Student: The target is an endoglucanase from Mortierellaceae, and the binder is a nanobody.
Target sequence: MGTFDSTPPGAPLCKHPGASTKATRVMAGKSLATTYTIGAKHGGGHCQWAISYDQGKTSVVIHTLIRECLRGATDGGTFSIPVPIPKGLPNGKATFMWIWNNAIGNRELYCNCAEIEIVGGSNVKKYTGVAPLIANYGPGSVKIPEFATNALPDGSEAFKKRKNITITKP
Starting nanobody: QVQLQESGGGLVQAGGSLRLSCAASGSLVSKNAVTWYRQAPGKQREWVATMFASGRIKYASSVEGRFTLSRDNAKNTVYLQMNSLKPEDTAVYYCNLNYAFRAYWGQGTQVTVSS
The structures and binding effects we discuss may be plausible, but all of them are computed, not measured. The first round makes two substitutions in the binder: Arg56 to Tyr in CDR2 and Ala100 to Asn in CDR3. How does the pair fare?

Tutor: It scores below the starting design, which therefore remains the working design. Residue numbers here simply count along each chain. Arg56 gives up a positive charge for an aromatic ring, while Ala100 gains a polar amide. Neither the old nor the new complex is predicted with a dependable pose, so contacts can't explain the drop or divide it between the two changes.

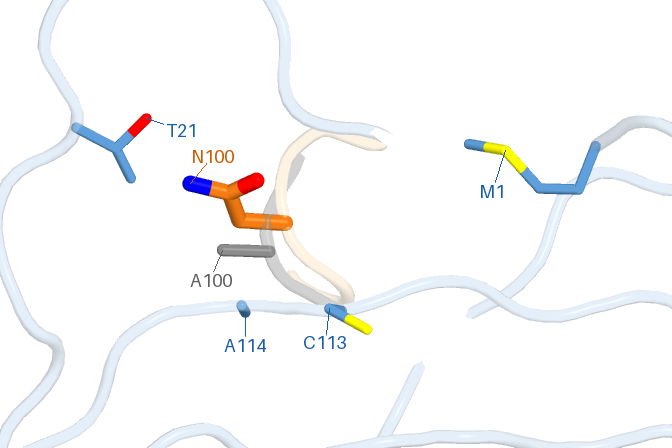
Close-up of Ala100 to Asn, with the old side chain in gray, the new one in orange and the target's Met1, Thr21, Cys113 and Ala114 in blue. These views use one predicted model apiece and draw its polar contacts as dashes; the text goes by what most predictions agree on, which may be fewer bonds.

Student: Next, Thr50 to Tyr, a single substitution in CDR2. What does it do?

Tutor: It is expected to hurt binding, so Thr50 stays. A small hydroxyl side chain becomes a large aromatic one, and the added bulk may be hard to accommodate. That is only an inference from size, because the placement is still too uncertain to show what either residue touches.

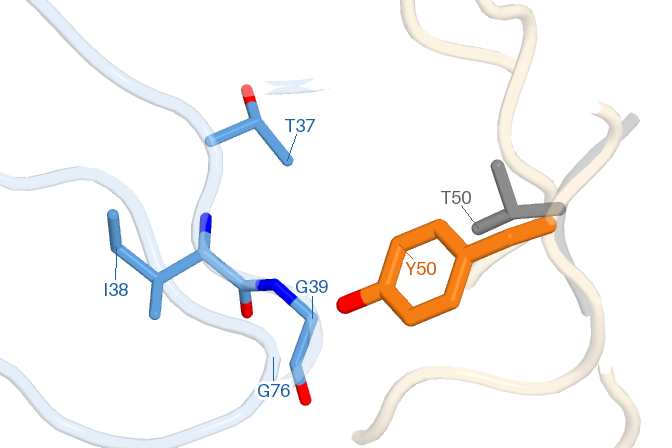
Close-up of Thr50 to Tyr, the old binder laid onto the new pose, with the target's Thr37, Ile38, Gly39 and Gly76.

Student: What about Phe101 to Thr, in CDR3?

Tutor: Predicted affinity decreases, and Phe101 is kept. The substitution trades a big aromatic side chain for a small, partly polar one. A likely reason is the loss of hydrophobic surface, though without a reliable pose before or after, no particular target contact can be blamed.

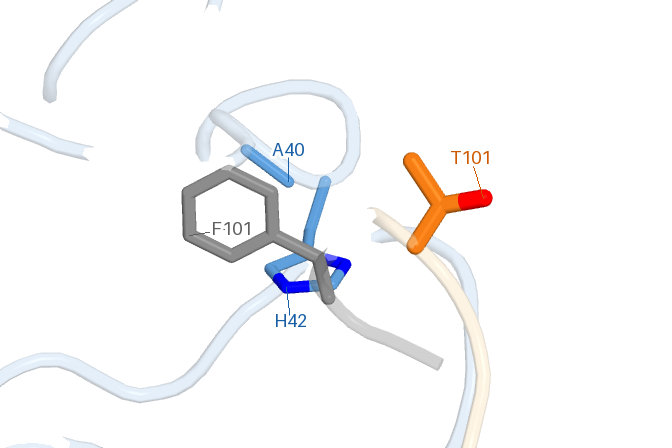
Close-up of Phe101 to Thr, the old binder laid onto the new pose, with the target's Ala40 and His42.

Student: Asn98 to Lys is also in CDR3. How does that one come out?

Tutor: Below the working design, which again carries forward unchanged. Lys is longer than Asn and positively charged, so it may not be able to stand in for a compact, neutral amide. The models don't settle where either side chain sits on the target, so this remains a tentative reading.

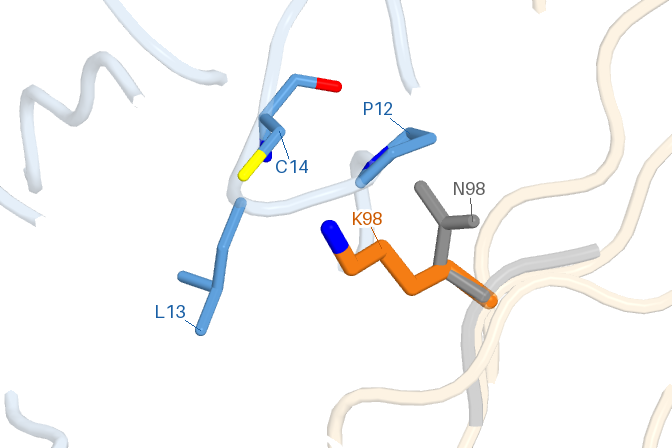
Close-up of Asn98 to Lys, the old binder laid onto the new pose, with the target's Pro12, Leu13 and Cys14.

Student: Now two CDR3 substitutions together: Tyr99 to Asn and Arg102 to Lys. What is the prediction?

Tutor: The pair is expected to hurt, and neither change is kept. Arg102 to Lys preserves the positive charge, whereas Tyr99 to Asn removes an aromatic ring, so the second looks like the more drastic change chemically. That doesn't prove it is the culprit: the two were not separated, and no trustworthy contacts are available.

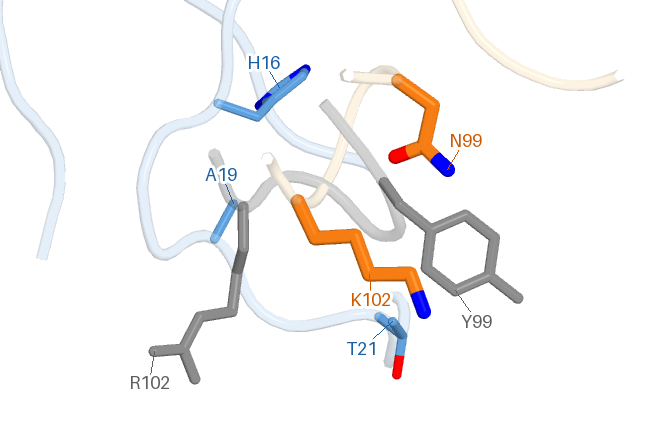
Close-up of Tyr99 to Asn and Arg102 to Lys, the old binder laid onto the new pose, with the target's His16, Ala19 and Thr21.

Student: Back to position 101, this time Phe101 to Tyr. Does keeping the ring make a difference?

Tutor: Not enough of one: the variant still scores below the working design, and Phe101 remains. Tyr differs from Phe only by a hydroxyl, so the added polar group may be unwelcome here. The pose is unresolved on both sides of the comparison, so the contacts neither support nor contradict that idea.

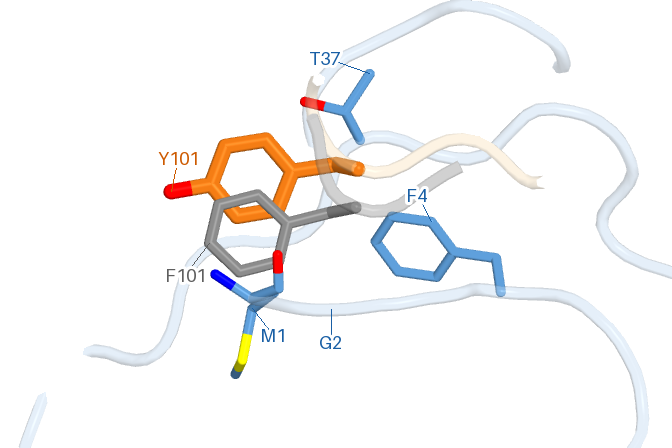
Close-up of Phe101 to Tyr, the old binder laid onto the new pose, with the target's Met1, Gly2, Phe4 and Thr37.

Student: The next round is Asn96 to Leu, at the start of CDR3. What happens?

Tutor: Predicted affinity increases by a large margin, and Leu96 enters the working design. The complex now has a confident pose, in which Leu96 packs against the target's Thr78. Asn96 had no dependable placement to compare with. The inference is that a hydrophobic side chain suits this contact better than a polar amide.

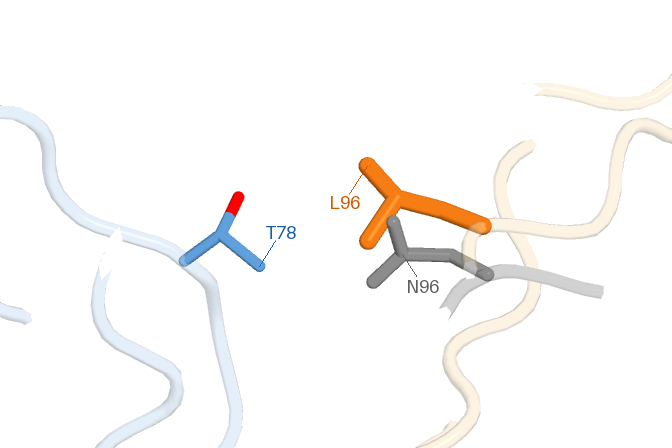
Close-up of Asn96 to Leu, with the target's Thr78.

Student: On that new working design, Tyr99 to Arg and Ala100 to Gly are made together. How do they do?

Tutor: They score far below it, so both original residues stay. In the working design, Tyr99 only grazes the target's Thr21, and Ala100 makes similarly light contact with Ala114. With Arg99 and Gly100, the confident pose disappears. Such slight contacts don't account for so large a drop, and the pairing hides which substitution matters more.

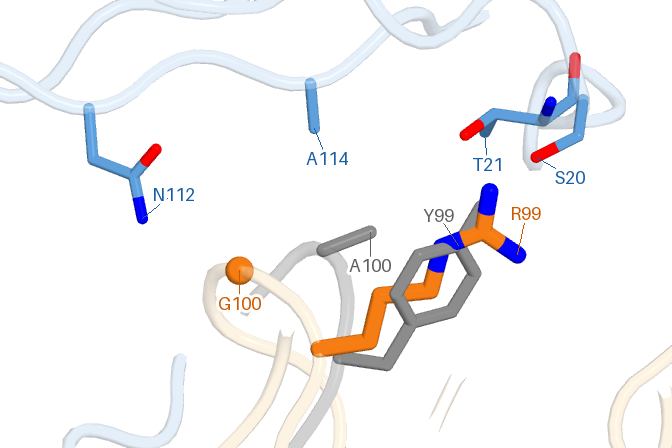
Close-up of Tyr99 to Arg and Ala100 to Gly, the variant laid onto the earlier design's pose, with the target's Ser20, Thr21, Asn112 and Ala114.

Student: Then position 96 again, now Leu96 to Trp. Is a larger hydrophobic residue any use?

Tutor: It is expected to hurt badly, and Leu96 is retained. Leu96's packing on the target's Thr78 is no longer seen with confidence once Trp takes its place. Since Trp is also largely hydrophobic, the likelier problem is size: the space that takes Leu may not take a much bulkier ring system.

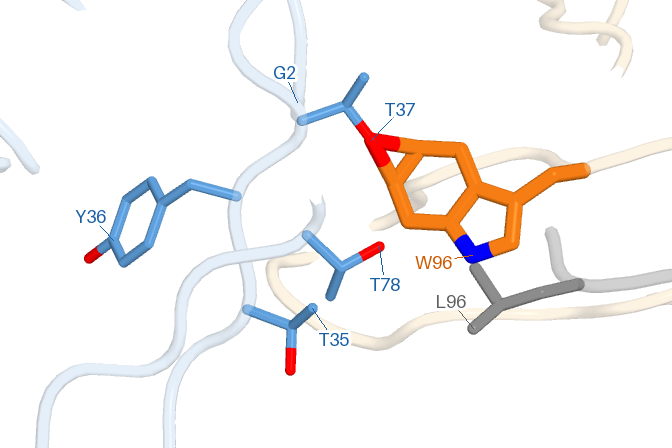
Close-up of Leu96 to Trp, with the target's Gly2, Thr35, Tyr36, Thr37 and Thr78.

Student: Two substitutions to His come next: Lys58 in CDR2 and Arg102 in CDR3. What is the result?

Tutor: Predicted affinity decreases sharply, so Lys58 and Arg102 both stay. Here the interface can still be compared. His58 packs on the target's Gly39 and Gly76, just as Lys58 did. Arg102 packs on Thr24, but His102 loses that and makes only slight contact with Thr35. The visible loss is therefore at 102, perhaps because His is shorter, though a contribution from 58 can't be excluded.

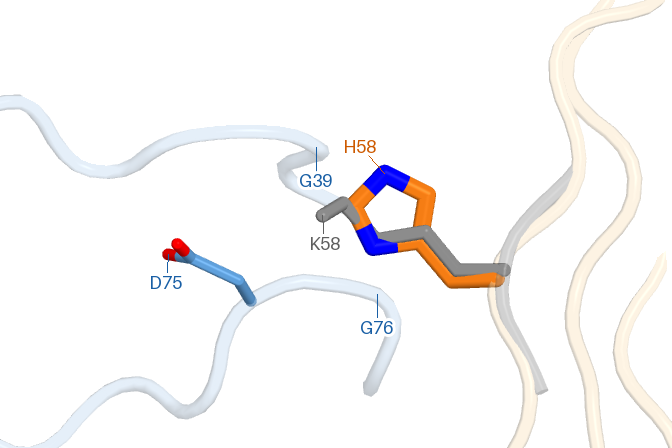
Close-up of Lys58 to His, with the target's Gly39, Asp75 and Gly76.

Student: Lys58 to Arg is now paired with Phe101 to Ile. Where does that land?

Tutor: Far below the working design, which is left as it was. The working pose shows how much Phe101 does: it packs among the target's Thr34, Tyr36, Phe96, Trp98, Asn112, Cys113 and Ala114, and its backbone hydrogen-bonds with that of Thr35. Lys58 lies against Gly39 and Gly76. None of this is confidently retained. Ile is hydrophobic but has no aromatic ring, a plausible weakness, although the change at 58 is mixed in.

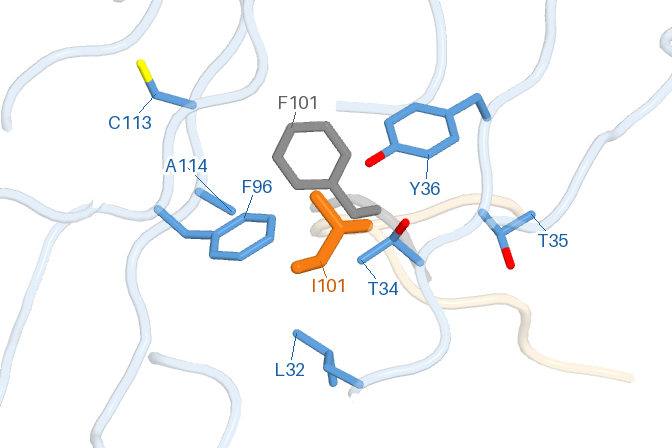
Close-up of Phe101 to Ile, with the target's Leu32, Thr34, Thr35, Tyr36, Phe96, Cys113 and Ala114.

Student: And Asn98 to Ser together with Phe101 to Leu?

Tutor: This pair is also expected to hurt severely, and neither substitution is adopted. Asn98's side chain hydrogen-bonds to the backbone of the target's Thr35 and Thr37 and to Thr37 itself, while packing on Thr35, Tyr36 and Thr37. Phe101 fills the neighboring site just described. Both sets of contacts lose their confident placement. Ser is shorter than Asn and Leu lacks a ring, so either could contribute.

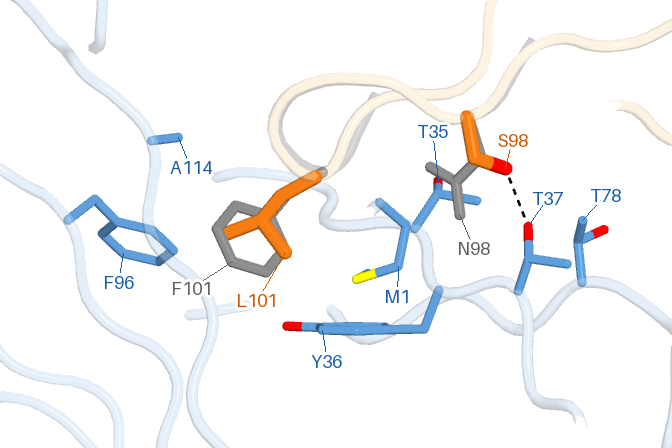
Close-up of Asn98 to Ser and Phe101 to Leu, with the target's Met1, Thr35, Tyr36, Thr37, Thr78, Phe96 and Ala114.

Student: The following round joins Arg56 to Leu in CDR2 with Tyr104 to Asp in CDR3. What do the predictions say?

Tutor: They put it far below the working design, so Arg56 and Tyr104 remain. Both have only marginal contacts, Arg56 with the target's Gly39 and Tyr104 with Thr24, and the variant has no dependable pose. Contacts this light don't explain the size of the loss, and nothing here separates the two changes.

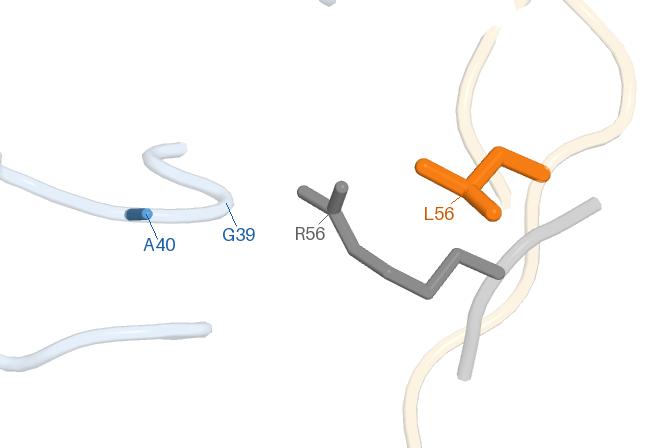
Close-up of Arg56 to Leu, with the target's Gly39 and Ala40.

Student: Phe101 to Leu returns, this time with Tyr99 to His. Does the different partner change the picture?

Tutor: No, predicted affinity again falls steeply, and the working design stands. Tyr99 touches the target's Thr21 only lightly, whereas Phe101 has its broad packing and the backbone hydrogen bond with Thr35. Neither is confidently placed in the variant. Losing the aromatic ring at 101 is again a reasonable suspect, but Leu101 has not been tried alone.

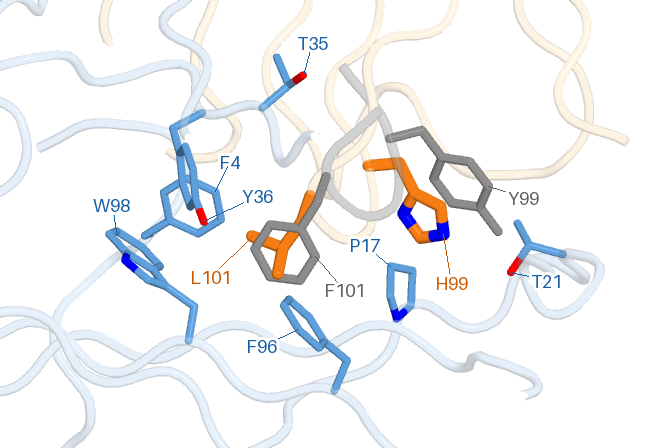
Close-up of Tyr99 to His and Phe101 to Leu, with the target's Phe4, Pro17, Thr21, Thr35, Tyr36, Phe96 and Trp98.

Student: Phe52 to Arg is a single substitution in CDR2. How does it compare?

Tutor: It scores far below, and Phe52 is kept. Phe52 packs on the target's Thr37, Ile38 and Gly39, but Arg52 keeps only Gly39. Lys58, also in the binder, loses its own packing on Gly39. A charged side chain is probably a poor replacement for an aromatic one beside hydrophobic Ile38.

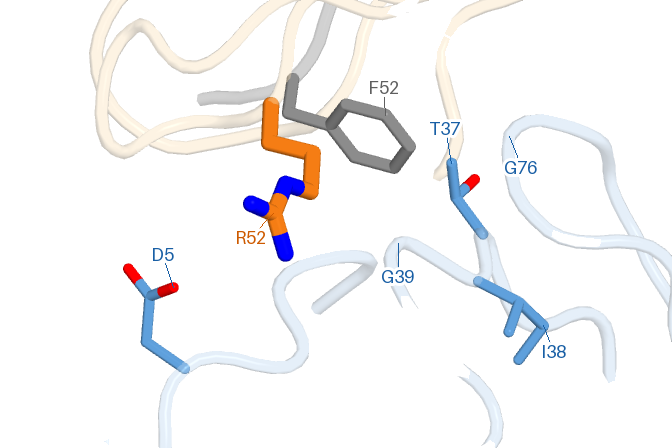
Close-up of Phe52 to Arg, with the target's Asp5, Thr37, Ile38, Gly39 and Gly76.

Student: Moving to CDR1, what does Thr35 to Leu do?

Tutor: It is expected to help, and Leu35 joins Leu96 in the working design. Thr35 of the binder only skims the target's Thr37 and Thr78. Leu35 packs on both and on Gly77 as well, probably because it offers more hydrophobic surface. Meanwhile the binder's Lys58 gives up its packing on Gly39 and Gly76 and forms a salt bridge with Asp75.

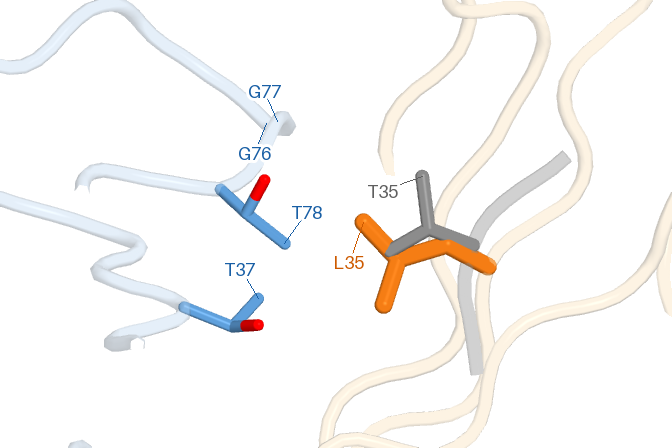
Close-up of Thr35 to Leu, with the target's Thr37, Gly76, Gly77 and Thr78.

Student: On that version, Ile57 to Glu in CDR2 is combined with Arg102 to Leu in CDR3. What is the outcome?

Tutor: The pair scores above the working design, and both substitutions are carried forward. Position 57 has no steady target contact before or after. Leu102 packs on the target's Thr24, as Arg102 did, and Lys58 now packs on Asp75. These contacts offer little explanation for the gain, and it can't be assigned to either substitution.

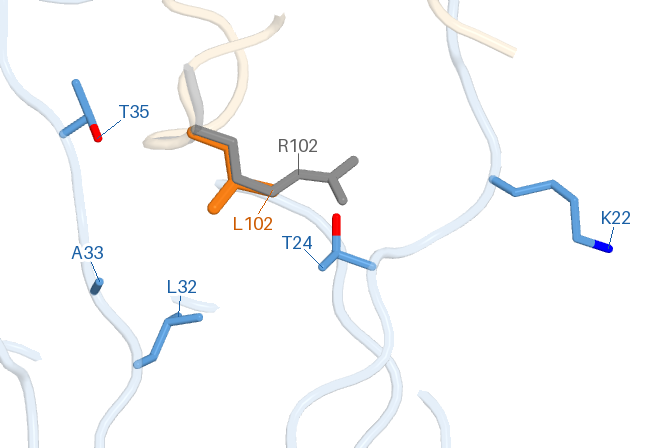
Close-up of Arg102 to Leu, with the target's Lys22, Thr24, Leu32, Ala33 and Thr35.

Student: So which design finishes on top?

Tutor: The one from that last round, carrying Thr35 to Leu, Ile57 to Glu, Asn96 to Leu and Arg102 to Leu. It is predicted to bind far better than the starting design, with a confident interface.
Final design: QVQLQESGGGLVQAGGSLRLSCAASGSLVSKNAVLWYRQAPGKQREWVATMFASGREKYASSVEGRFTLSRDNAKNTVYLQMNSLKPEDTAVYYCLLNYAFLAYWGQGTQVTVSS

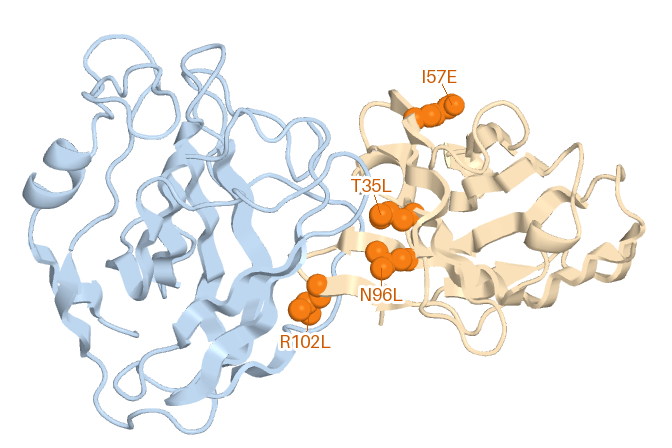
The whole final complex, with the target in pale blue, the binder in pale orange and the side chains that differ from the start as orange spheres.

Student: What does this target want from a binder, then?

Tutor: The predictions favor an unmodified Phe at 101, set among the target's Tyr36, Phe96 and Trp98. Thr and Tyr each score lower alone, and Ile and Leu do so in combinations. Next to it, Asn98 offers a compact amide that hydrogen-bonds to Thr35 and Thr37. Lys scores lower there, while Ser was tested only alongside a change at 101.

Around Thr78, the favored side chains are hydrophobic and of moderate size: Leu96, over both Asn and Trp, and Leu35, over Thr. In CDR2, Phe52 suits the stretch from Thr37 to Gly39, where Arg does poorly. Thr50 is worth keeping small, since its side chain hydrogen-bonds to the backbone of Gly76 in the final model and Tyr scores lower.

Other positions call for more caution. Lys58 sits beside acidic Asp75, which makes a positive charge sensible, but its replacements were always paired with other changes. Leu102 and Glu57 arrived together, so their separate value is unknown. Every change at Tyr99 came with a partner and lowered the prediction, which is a reason to leave it alone, not proof of its importance.

What to avoid, on these predictions, is replacing Phe101, putting excess bulk at 96 or placing a charge at 52.